# A nanobody against an IF-2 N-terminal domain-containing protein

A leucine on one of the target's helices meets three nanobody side chains at once in the starting model. The target is a translation initiation factor IF-2 N-terminal domain-containing protein from an unclassified Mesorhizobium, possibly just one domain of it. All structures and binding effects described here are computed, and none has been measured.

Target sequence: MTSHGEASRDDNEHRDDNEHENAERVRDLAERAGIPSGLALSLILKYGNDPDVLDREAAKLKRDAENAGR

Starting nanobody: QWQLVESGGGLVQAGGSLRLSCTASGFTISTYNVAWYRQTAGNEREWVAFINTDGPTLYAKSVKGRFTISRDNAKNTVYLQMNSLKPEDTAVYYCATHSLSSIADYREHWGQGTPVTVSS

The two are predicted to dock like this:
């Protein structure tokens, strides 16, 4: 088993790793960014699976939502 | 007043097919992304399929290759074609719309759900 290195730890790489599951990517992004799953799905479809891009775009959505609360 | 209504659920034998519909009234579904979700008793709702306004789709691994999400904008409807059904697909299926906005005007519409039972 290759070590994960870093980004994600533990299990993700670990075993039933026949492929990354879109449902897992959606859930992980929605949780770490604090956005609804529908927005996470939109981001993944639009930007692919580059985590740096996804995190940046999710942060923008979050800031926009906070600002509109005014 | 808006509504989003799922239909097409029912009882089907394993290996069979069903087509679910998700029809909007009071708003235009084609301007929203749409997802199908499903839920069994005592469990969290899980995402199943997603279609963008421009056509691209995503699927959960458990249904990829068996389910197809599609739009018919003329009927203000999104479909989930479910083939090769298995007992583990038994659930209440919900459709939901998700706006594209990156601003606080994010909107969602949810249906009431349509039950699907797949018997062995």
């Amino acid at each position: 088993m290759t070590s994960h290195g870093e980004a994600s730890r533990d299990d993700n790489e670990h075993r039933d790793d026949n492929e990354h599951e879109n449902a897992e990517r959606v859930r992980d992004l929605a949780e770490r960014a604090g956005i609804p799953s529908g927005l996470a799905l939109s981001l993944i479809l639009k930007y692919g699976n580059d985590p740096d891009v996804l995190d940046r775009e999710a942060a923008k959505l979050k800031r926009d939502a906070e600002n509109a609360g005014r | 007043q808006w509504q989003l209504v799922e239909s097409g659920g029912g009882l089907v034998q394993a290996g069979g097919s069903l087509r679910l519909s998700c029809t909007a009234s009071g708003f235009t579904i084609s301007t929203y992304n749409v997802a199908w979700y499903r839920q069994t008793a005592g469990n969290e709702r899980e995402w199943v399929a997603f279609i963008n306004t421009d056509g691209p789709t995503l699927y959960a691994k458990s249904v990829k290759g068996r389910f197809t999400i599609s739009r018919d904008n003329a009927k203000n409807t999104v479909y989930l074609q479910m083939n090769s059904l298995k007992p583990e697909d038994t659930a209440v299926y919900y459709c939901a719309t998700h706006s594209l906005s990156s601003i606080a005007d994010y909107r969602e519409h949810w249906g009431q759900g349509t039950p699907v039972t797949v018997s062995s």

Numbering is sequential along each chain and follows no antibody scheme. That leucine is target Leu45, and its partners are Phe50, Asn52 and Leu58 of the binder's second loop, CDR2. Binder Asn33 in CDR1 hydrogen-bonds to target Ser42, while CDR3 covers target Pro36, Gly38 and Leu39. All swaps are in the binder.

## CDR3 around target Pro36 and Leu39

With leucine in place of Ile103, the modelled interaction gets weaker than in the starting design. The isoleucine only grazes target Asp64, and the variant cannot be placed reliably, so the contacts do not explain the cost of moving a side-chain branch.

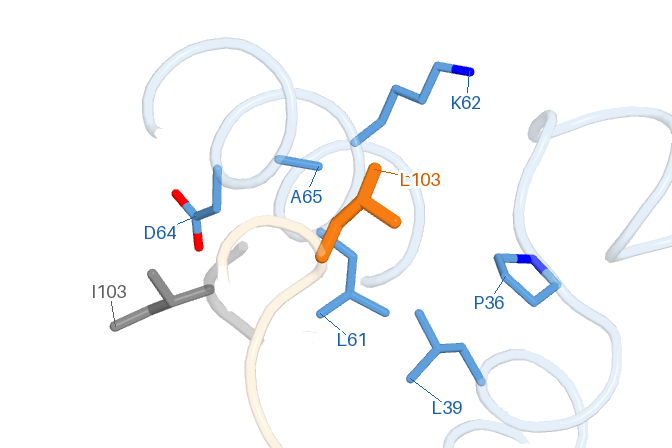
Leucine (orange) in place of Ile103 (gray), overlaid on the earlier pose near target Pro36, Leu39, Asp64 and Ala65 (blue). These views use one predicted model apiece and draw its polar contacts as dashes; only those that persist from model to model count as bonds in the text.

Glycine in place of Tyr106 makes the modelled interaction far weaker. The tyrosine lies against target Pro36 and Leu39, and without it no convincing complex forms. Aromatic rings stack well on proline, whereas glycine offers no side chain and may also loosen the loop.

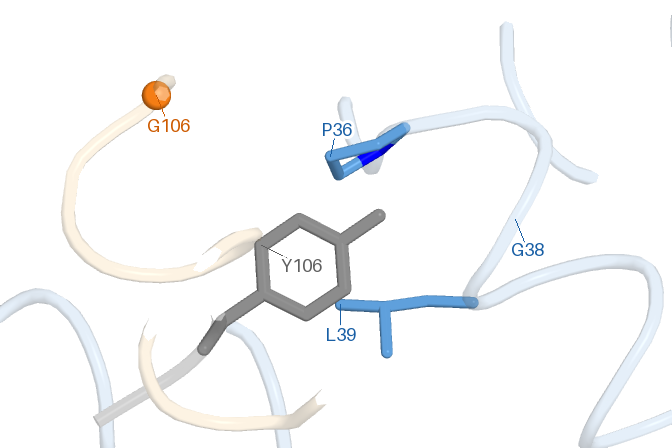
Glycine in place of Tyr106, overlaid near target Pro36, Gly38 and Leu39.

Serine in place of His98, together with leucine in place of Ala104, gives a much weaker modelled interaction. His98 rests on target Gly38, and Ala104 brushes target Asp64 and Ala65. The new contacts are uncertain: serine may fall short of the glycine, or leucine may crowd the neighbouring helix.

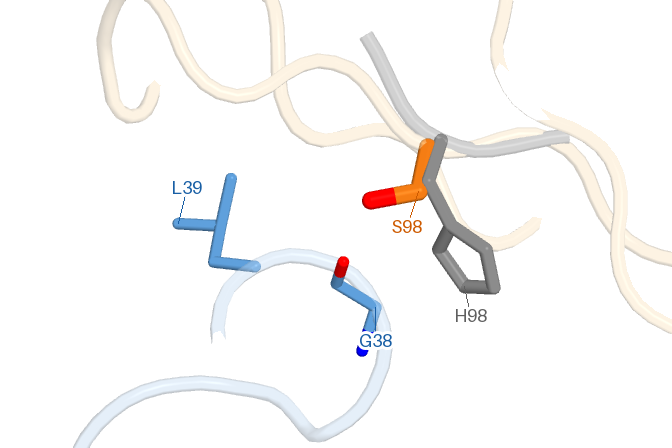
Serine in place of His98, overlaid near target Gly38 and Leu39.

## CDR2 at target Leu45, and the middle of CDR3

The modelled interaction weakens sharply with proline in place of Leu58. This CDR2 leucine bridges target Asn22, Ile44 and Leu45, and the variant has no dependable placement. Proline has less reach and lacks a backbone NH, so it could spoil both the packing and the local structure.

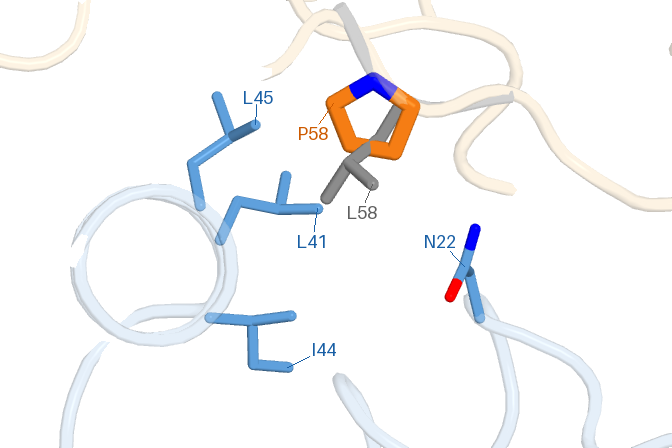
Proline in place of Leu58, overlaid near target Asn22, Ile44 and Leu45.

With glutamine in place of Pro56 and leucine in place of Ile103, the modelled interaction gets far stronger. In CDR2, Gln56 settles against target Leu45, which the proline hardly reached. In CDR3, a glancing contact with target Asp64 gives way to Leu103 sitting among target Pro36, Leu39, Lys62 and Ala65. Counting the lysine's hydrocarbon stem, these are suitably greasy surroundings.

Leu103 alone was unfavourable, so either glutamine supplies the gain or the swaps cooperate, perhaps by letting the nanobody seat differently. This becomes the best design so far, and both swaps carry forward.

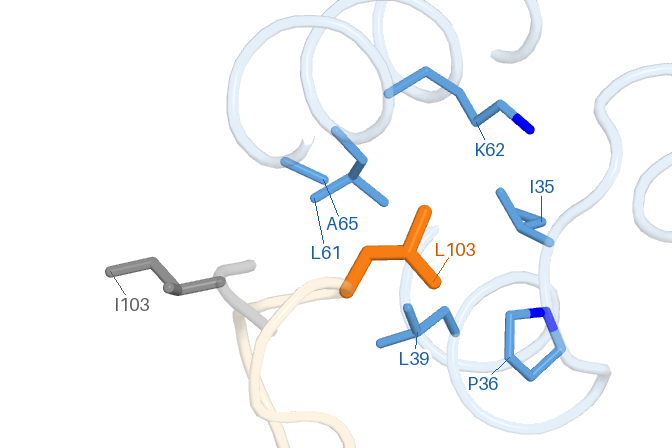
Leucine in place of Ile103, with the old binder overlaid on the new pose, near target Pro36, Leu39, Lys62 and Ala65.

Arginine in place of Phe50 and isoleucine in place of Leu58 leave the modelled interaction far weaker than in the best design so far. There, Phe50 covers target Leu41, Ser42 and Leu45, while Leu58 meets target Asn22 and Ile44. No reliable arrangement emerges for the variant. A charge between two leucines is a plausible culprit, although the isoleucine may contribute.

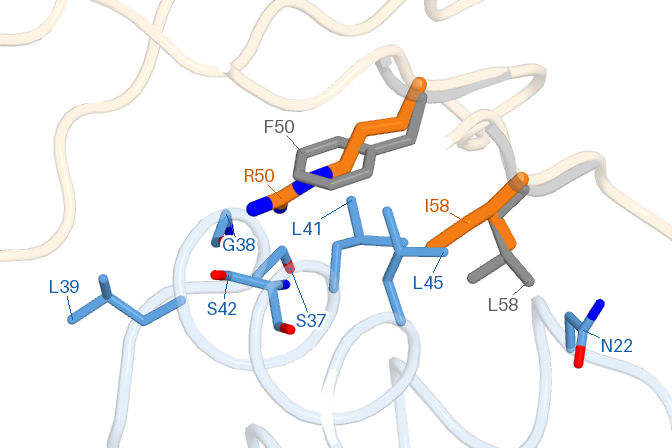
Arginine in place of Phe50 and isoleucine in place of Leu58, overlaid near target Asn22, Leu41, Ser42 and Leu45.

## CDR3 and CDR1 along target Leu39 and Ser42

Isoleucine in place of Tyr106 greatly weakens the modelled interaction. The ring's contacts with target Pro36 and Leu39 give way to an uncertain docking. Taken with the glycine variant, this suggests that the patch needs a broad, flat partner and that hydrophobicity alone is insufficient.

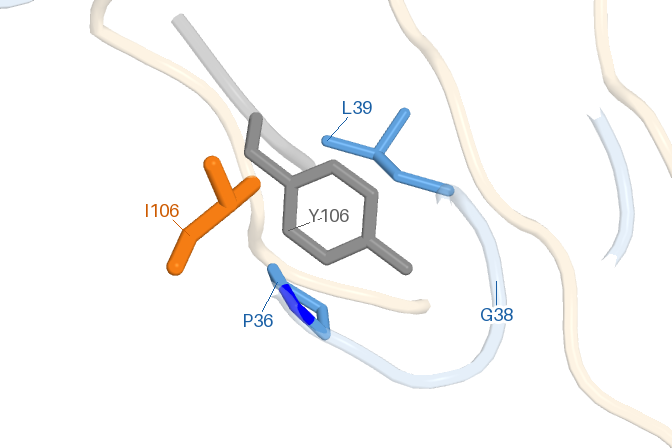
Isoleucine in place of Tyr106, overlaid near target Pro36, Gly38 and Leu39.

A variant with phenylalanine in place of Asn33 and glycine in place of Leu103 has a far weaker modelled interaction. Asn33 by now only skims target Ser42, whereas Leu103 occupies the space among target Pro36, Leu39, Lys62 and Ala65. Emptying that space or adding bulk in CDR1 could explain why no clear binding mode remains.

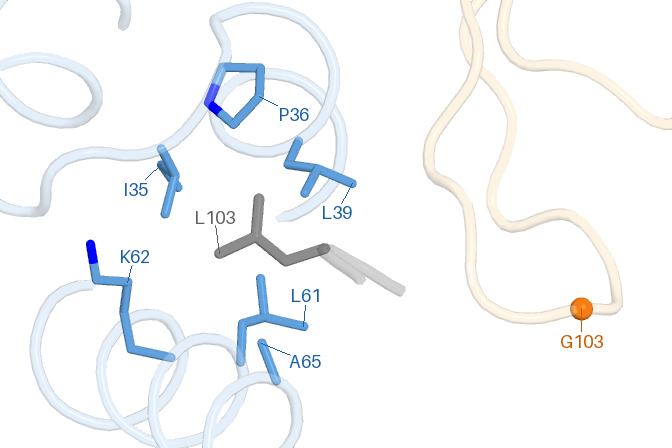
Glycine in place of Leu103, overlaid near target Pro36, Leu39, Lys62 and Ala65.

Pairing asparagine in place of Leu100 with tyrosine in place of Leu103 makes the modelled interaction much weaker. Leu100 has only marginal contact with target Leu39 and Ser42, so suspicion falls on tyrosine being too large for the Leu103 site. With both changed and no trustworthy structure, that remains an inference.

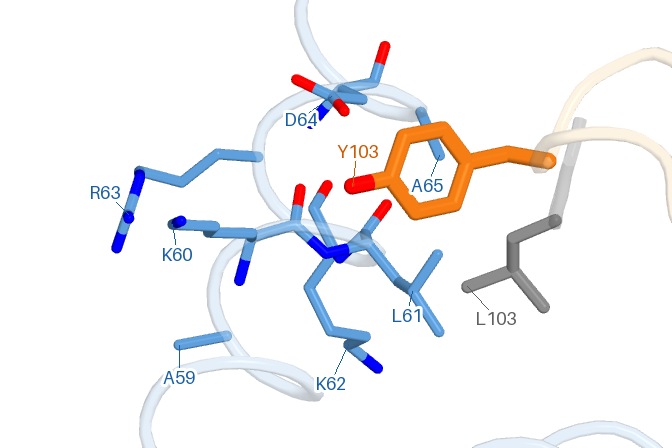
Tyrosine in place of Leu103, overlaid near target Leu61, Lys62, Asp64 and Ala65.

## CDR2 between target Asn22 and Leu45

With proline in place of Asn52 and serine in place of Tyr59, the modelled interaction gets far weaker. Asn52 leans on target Leu45, and Tyr59 has a backbone hydrogen bond to target Asn22. The variant's position is unresolved. Proline may distort CDR2, and losing the tyrosine ring may leave the adjoining strand less well supported.

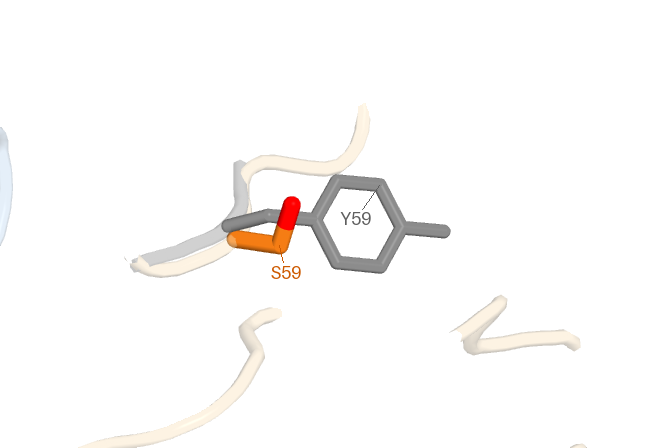
Serine in place of Tyr59, overlaid on the earlier pose, with no target residue close enough to draw.

Leucine in place of Phe50 weakens the modelled interaction. It keeps the contacts with target Leu41 and Leu45 but loses target Ser42, and the backbone hydrogen bond between binder Tyr59 and target Asn22 also disappears. A smaller hydrophobe apparently satisfies the two leucines, while the full ring helps seat the wider surface.

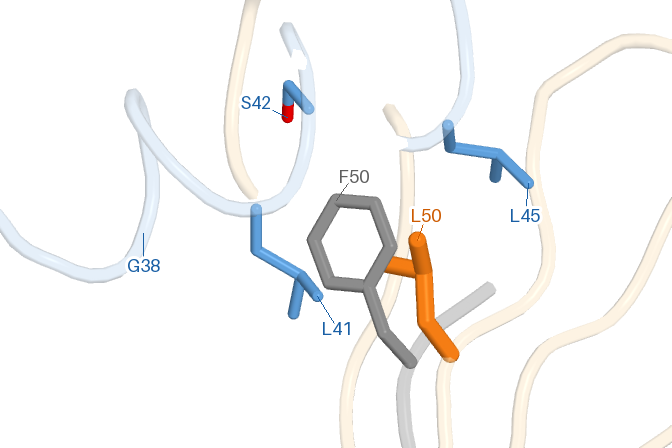
Leucine in place of Phe50, beside target Gly38, Leu41, Ser42 and Leu45.

For leucine in place of Gln56, the modelled interaction is far weaker. Glutamine lies against target Leu45, so a leucine might seem a natural partner, yet the variant finds no assured fit. The contacts do not explain this, though glutamine's unbranched stem and polar tip may suit a partly exposed position.

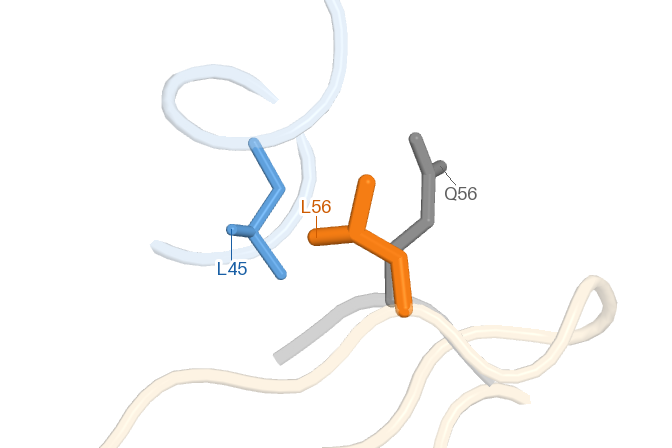
Leucine in place of Gln56, beside target Leu45.

Asparagine in place of Tyr59, with alanine in place of Ser99 in CDR3, produces a much weaker modelled interaction. Ser99 scarcely touches target Leu39, and the backbone bond from Tyr59 to target Asn22 could in principle survive a swap. The docking nevertheless becomes unreliable, hinting that one or both side chains help maintain the binder's shape.

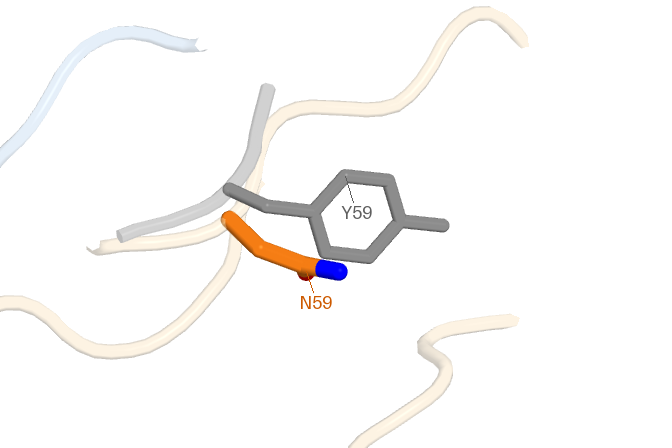
Asparagine in place of Tyr59, with no target residue close enough to draw.

## CDR3 over target Gly38 and Ser42

Proline in place of His98 and glutamate in place of Ser101 weaken the modelled interaction severely. His98 covers target Gly38, Ser101 lightly touches target Leu61, and the variant's contacts cannot be assigned. Proline could bend the base of CDR3, while glutamate brings a charge toward a nonpolar side chain.

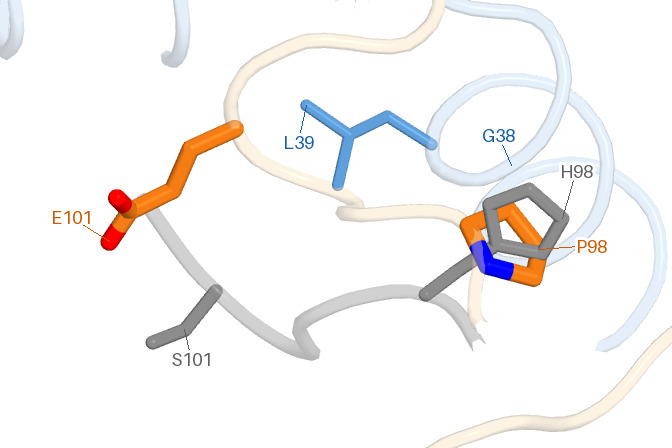
Proline in place of His98 and glutamate in place of Ser101, overlaid near target Gly38 and Leu39.

Histidine in place of Leu100 makes the modelled interaction stronger. Where leucine merely brushed target Leu39 and Ser42, His100 makes a backbone hydrogen bond to that serine. The more polar residue may let the loop settle into a better bonding geometry at little cost in packing. This variant is now the best design so far, and His100 carries forward.

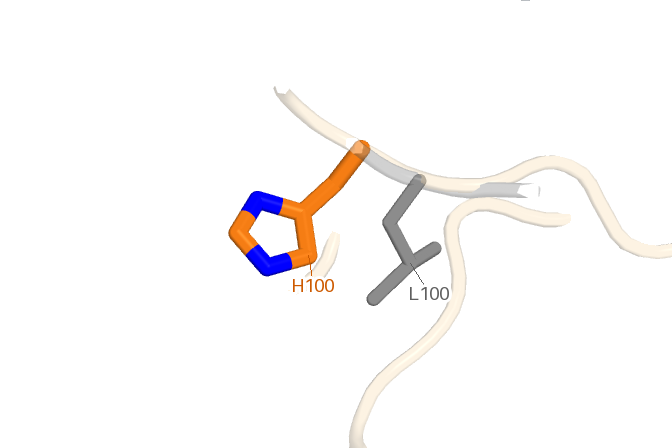
Histidine in place of Leu100, with no target residue close enough to draw.

## The aromatic contacts and target Ala65

With leucine in place of Phe50 and asparagine in place of Tyr106, the modelled interaction gets far weaker. One ring is removed from target Leu41, Ser42 and Leu45, the other from target Pro36 and Leu39, and no credible complex results. Leu50 alone cost less in the previous background, suggesting that the small, polar Asn106 adds to the damage.

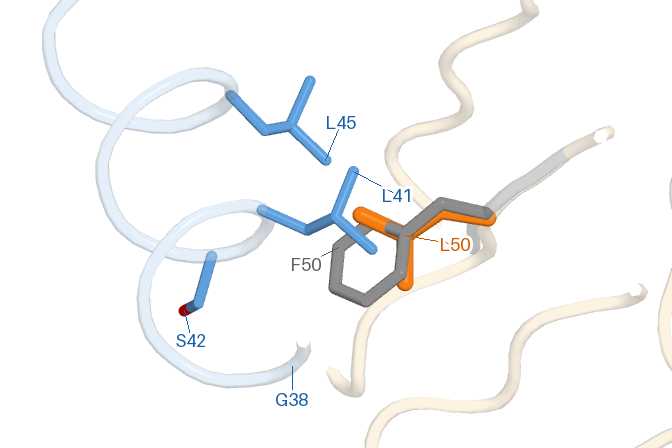
Leucine in place of Phe50, overlaid near target Leu41, Ser42 and Leu45.

Tyrosine in place of Ala104, combined with asparagine in place of Tyr106, leaves the modelled interaction much weaker. Ala104 now sits against target Ala65, and Tyr106 still covers target Pro36 and Leu39. The variant has no well-defined placement. A ring at 104 apparently cannot stand in for the one at 106, and it may itself be too bulky.

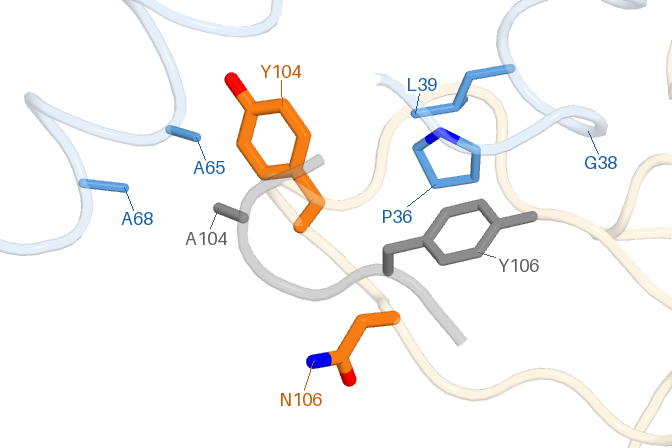
Tyrosine in place of Ala104 and asparagine in place of Tyr106, overlaid near target Pro36, Leu39, Ala65 and Ala68.

## The whole interface

The best design overall has glutamine in place of Pro56, histidine in place of Leu100 and leucine in place of Ile103. Its modelled interaction is far stronger than that of the start, and its interface is predicted with moderate confidence.

Final nanobody: QWQLVESGGGLVQAGGSLRLSCTASGFTISTYNVAWYRQTAGNEREWVAFINTDGQTLYAKSVKGRFTISRDNAKNTVYLQMNSLKPEDTAVYYCATHSHSSLADYREHWGQGTPVTVSS

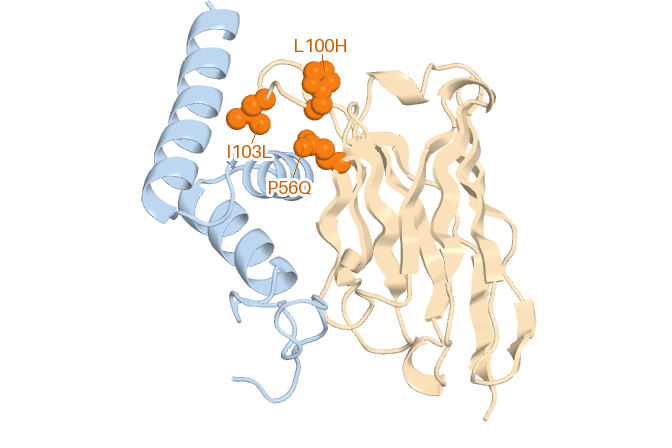
The final complex, with the target pale blue, the binder pale orange and the changed side chains as orange spheres.

The predictions favour a binder that covers two largely nonpolar patches. At target Leu41 and Leu45, they prefer an aromatic Phe50, flanked by Asn52 and Gln56. Framework Trp47, never varied here, extends the surface to target Asn22 and Ala23, with Leu58 alongside. Binder Tyr59 and Lys61 add backbone hydrogen bonds to target Asn22 and Glu21, respectively.

At target Pro36 and Leu39, they favour the flat ring of Tyr106 and, when Gln56 accompanies it, a leucine at 103 reaching across to target Lys62 and Ala65. Between the patches, binder His98 covers target Gly38, and histidine is preferred to leucine at 100, beside target Ser42.

The clearest things to avoid, by these predictions, are losing the ring at binder position 50 or 106, proline at 58 and leucine at 56. Charge at 50, glycine or tyrosine at 103, bulk at 104, proline at 52 or 98 and small residues at 59 also look unfavourable, although each appears only alongside another swap.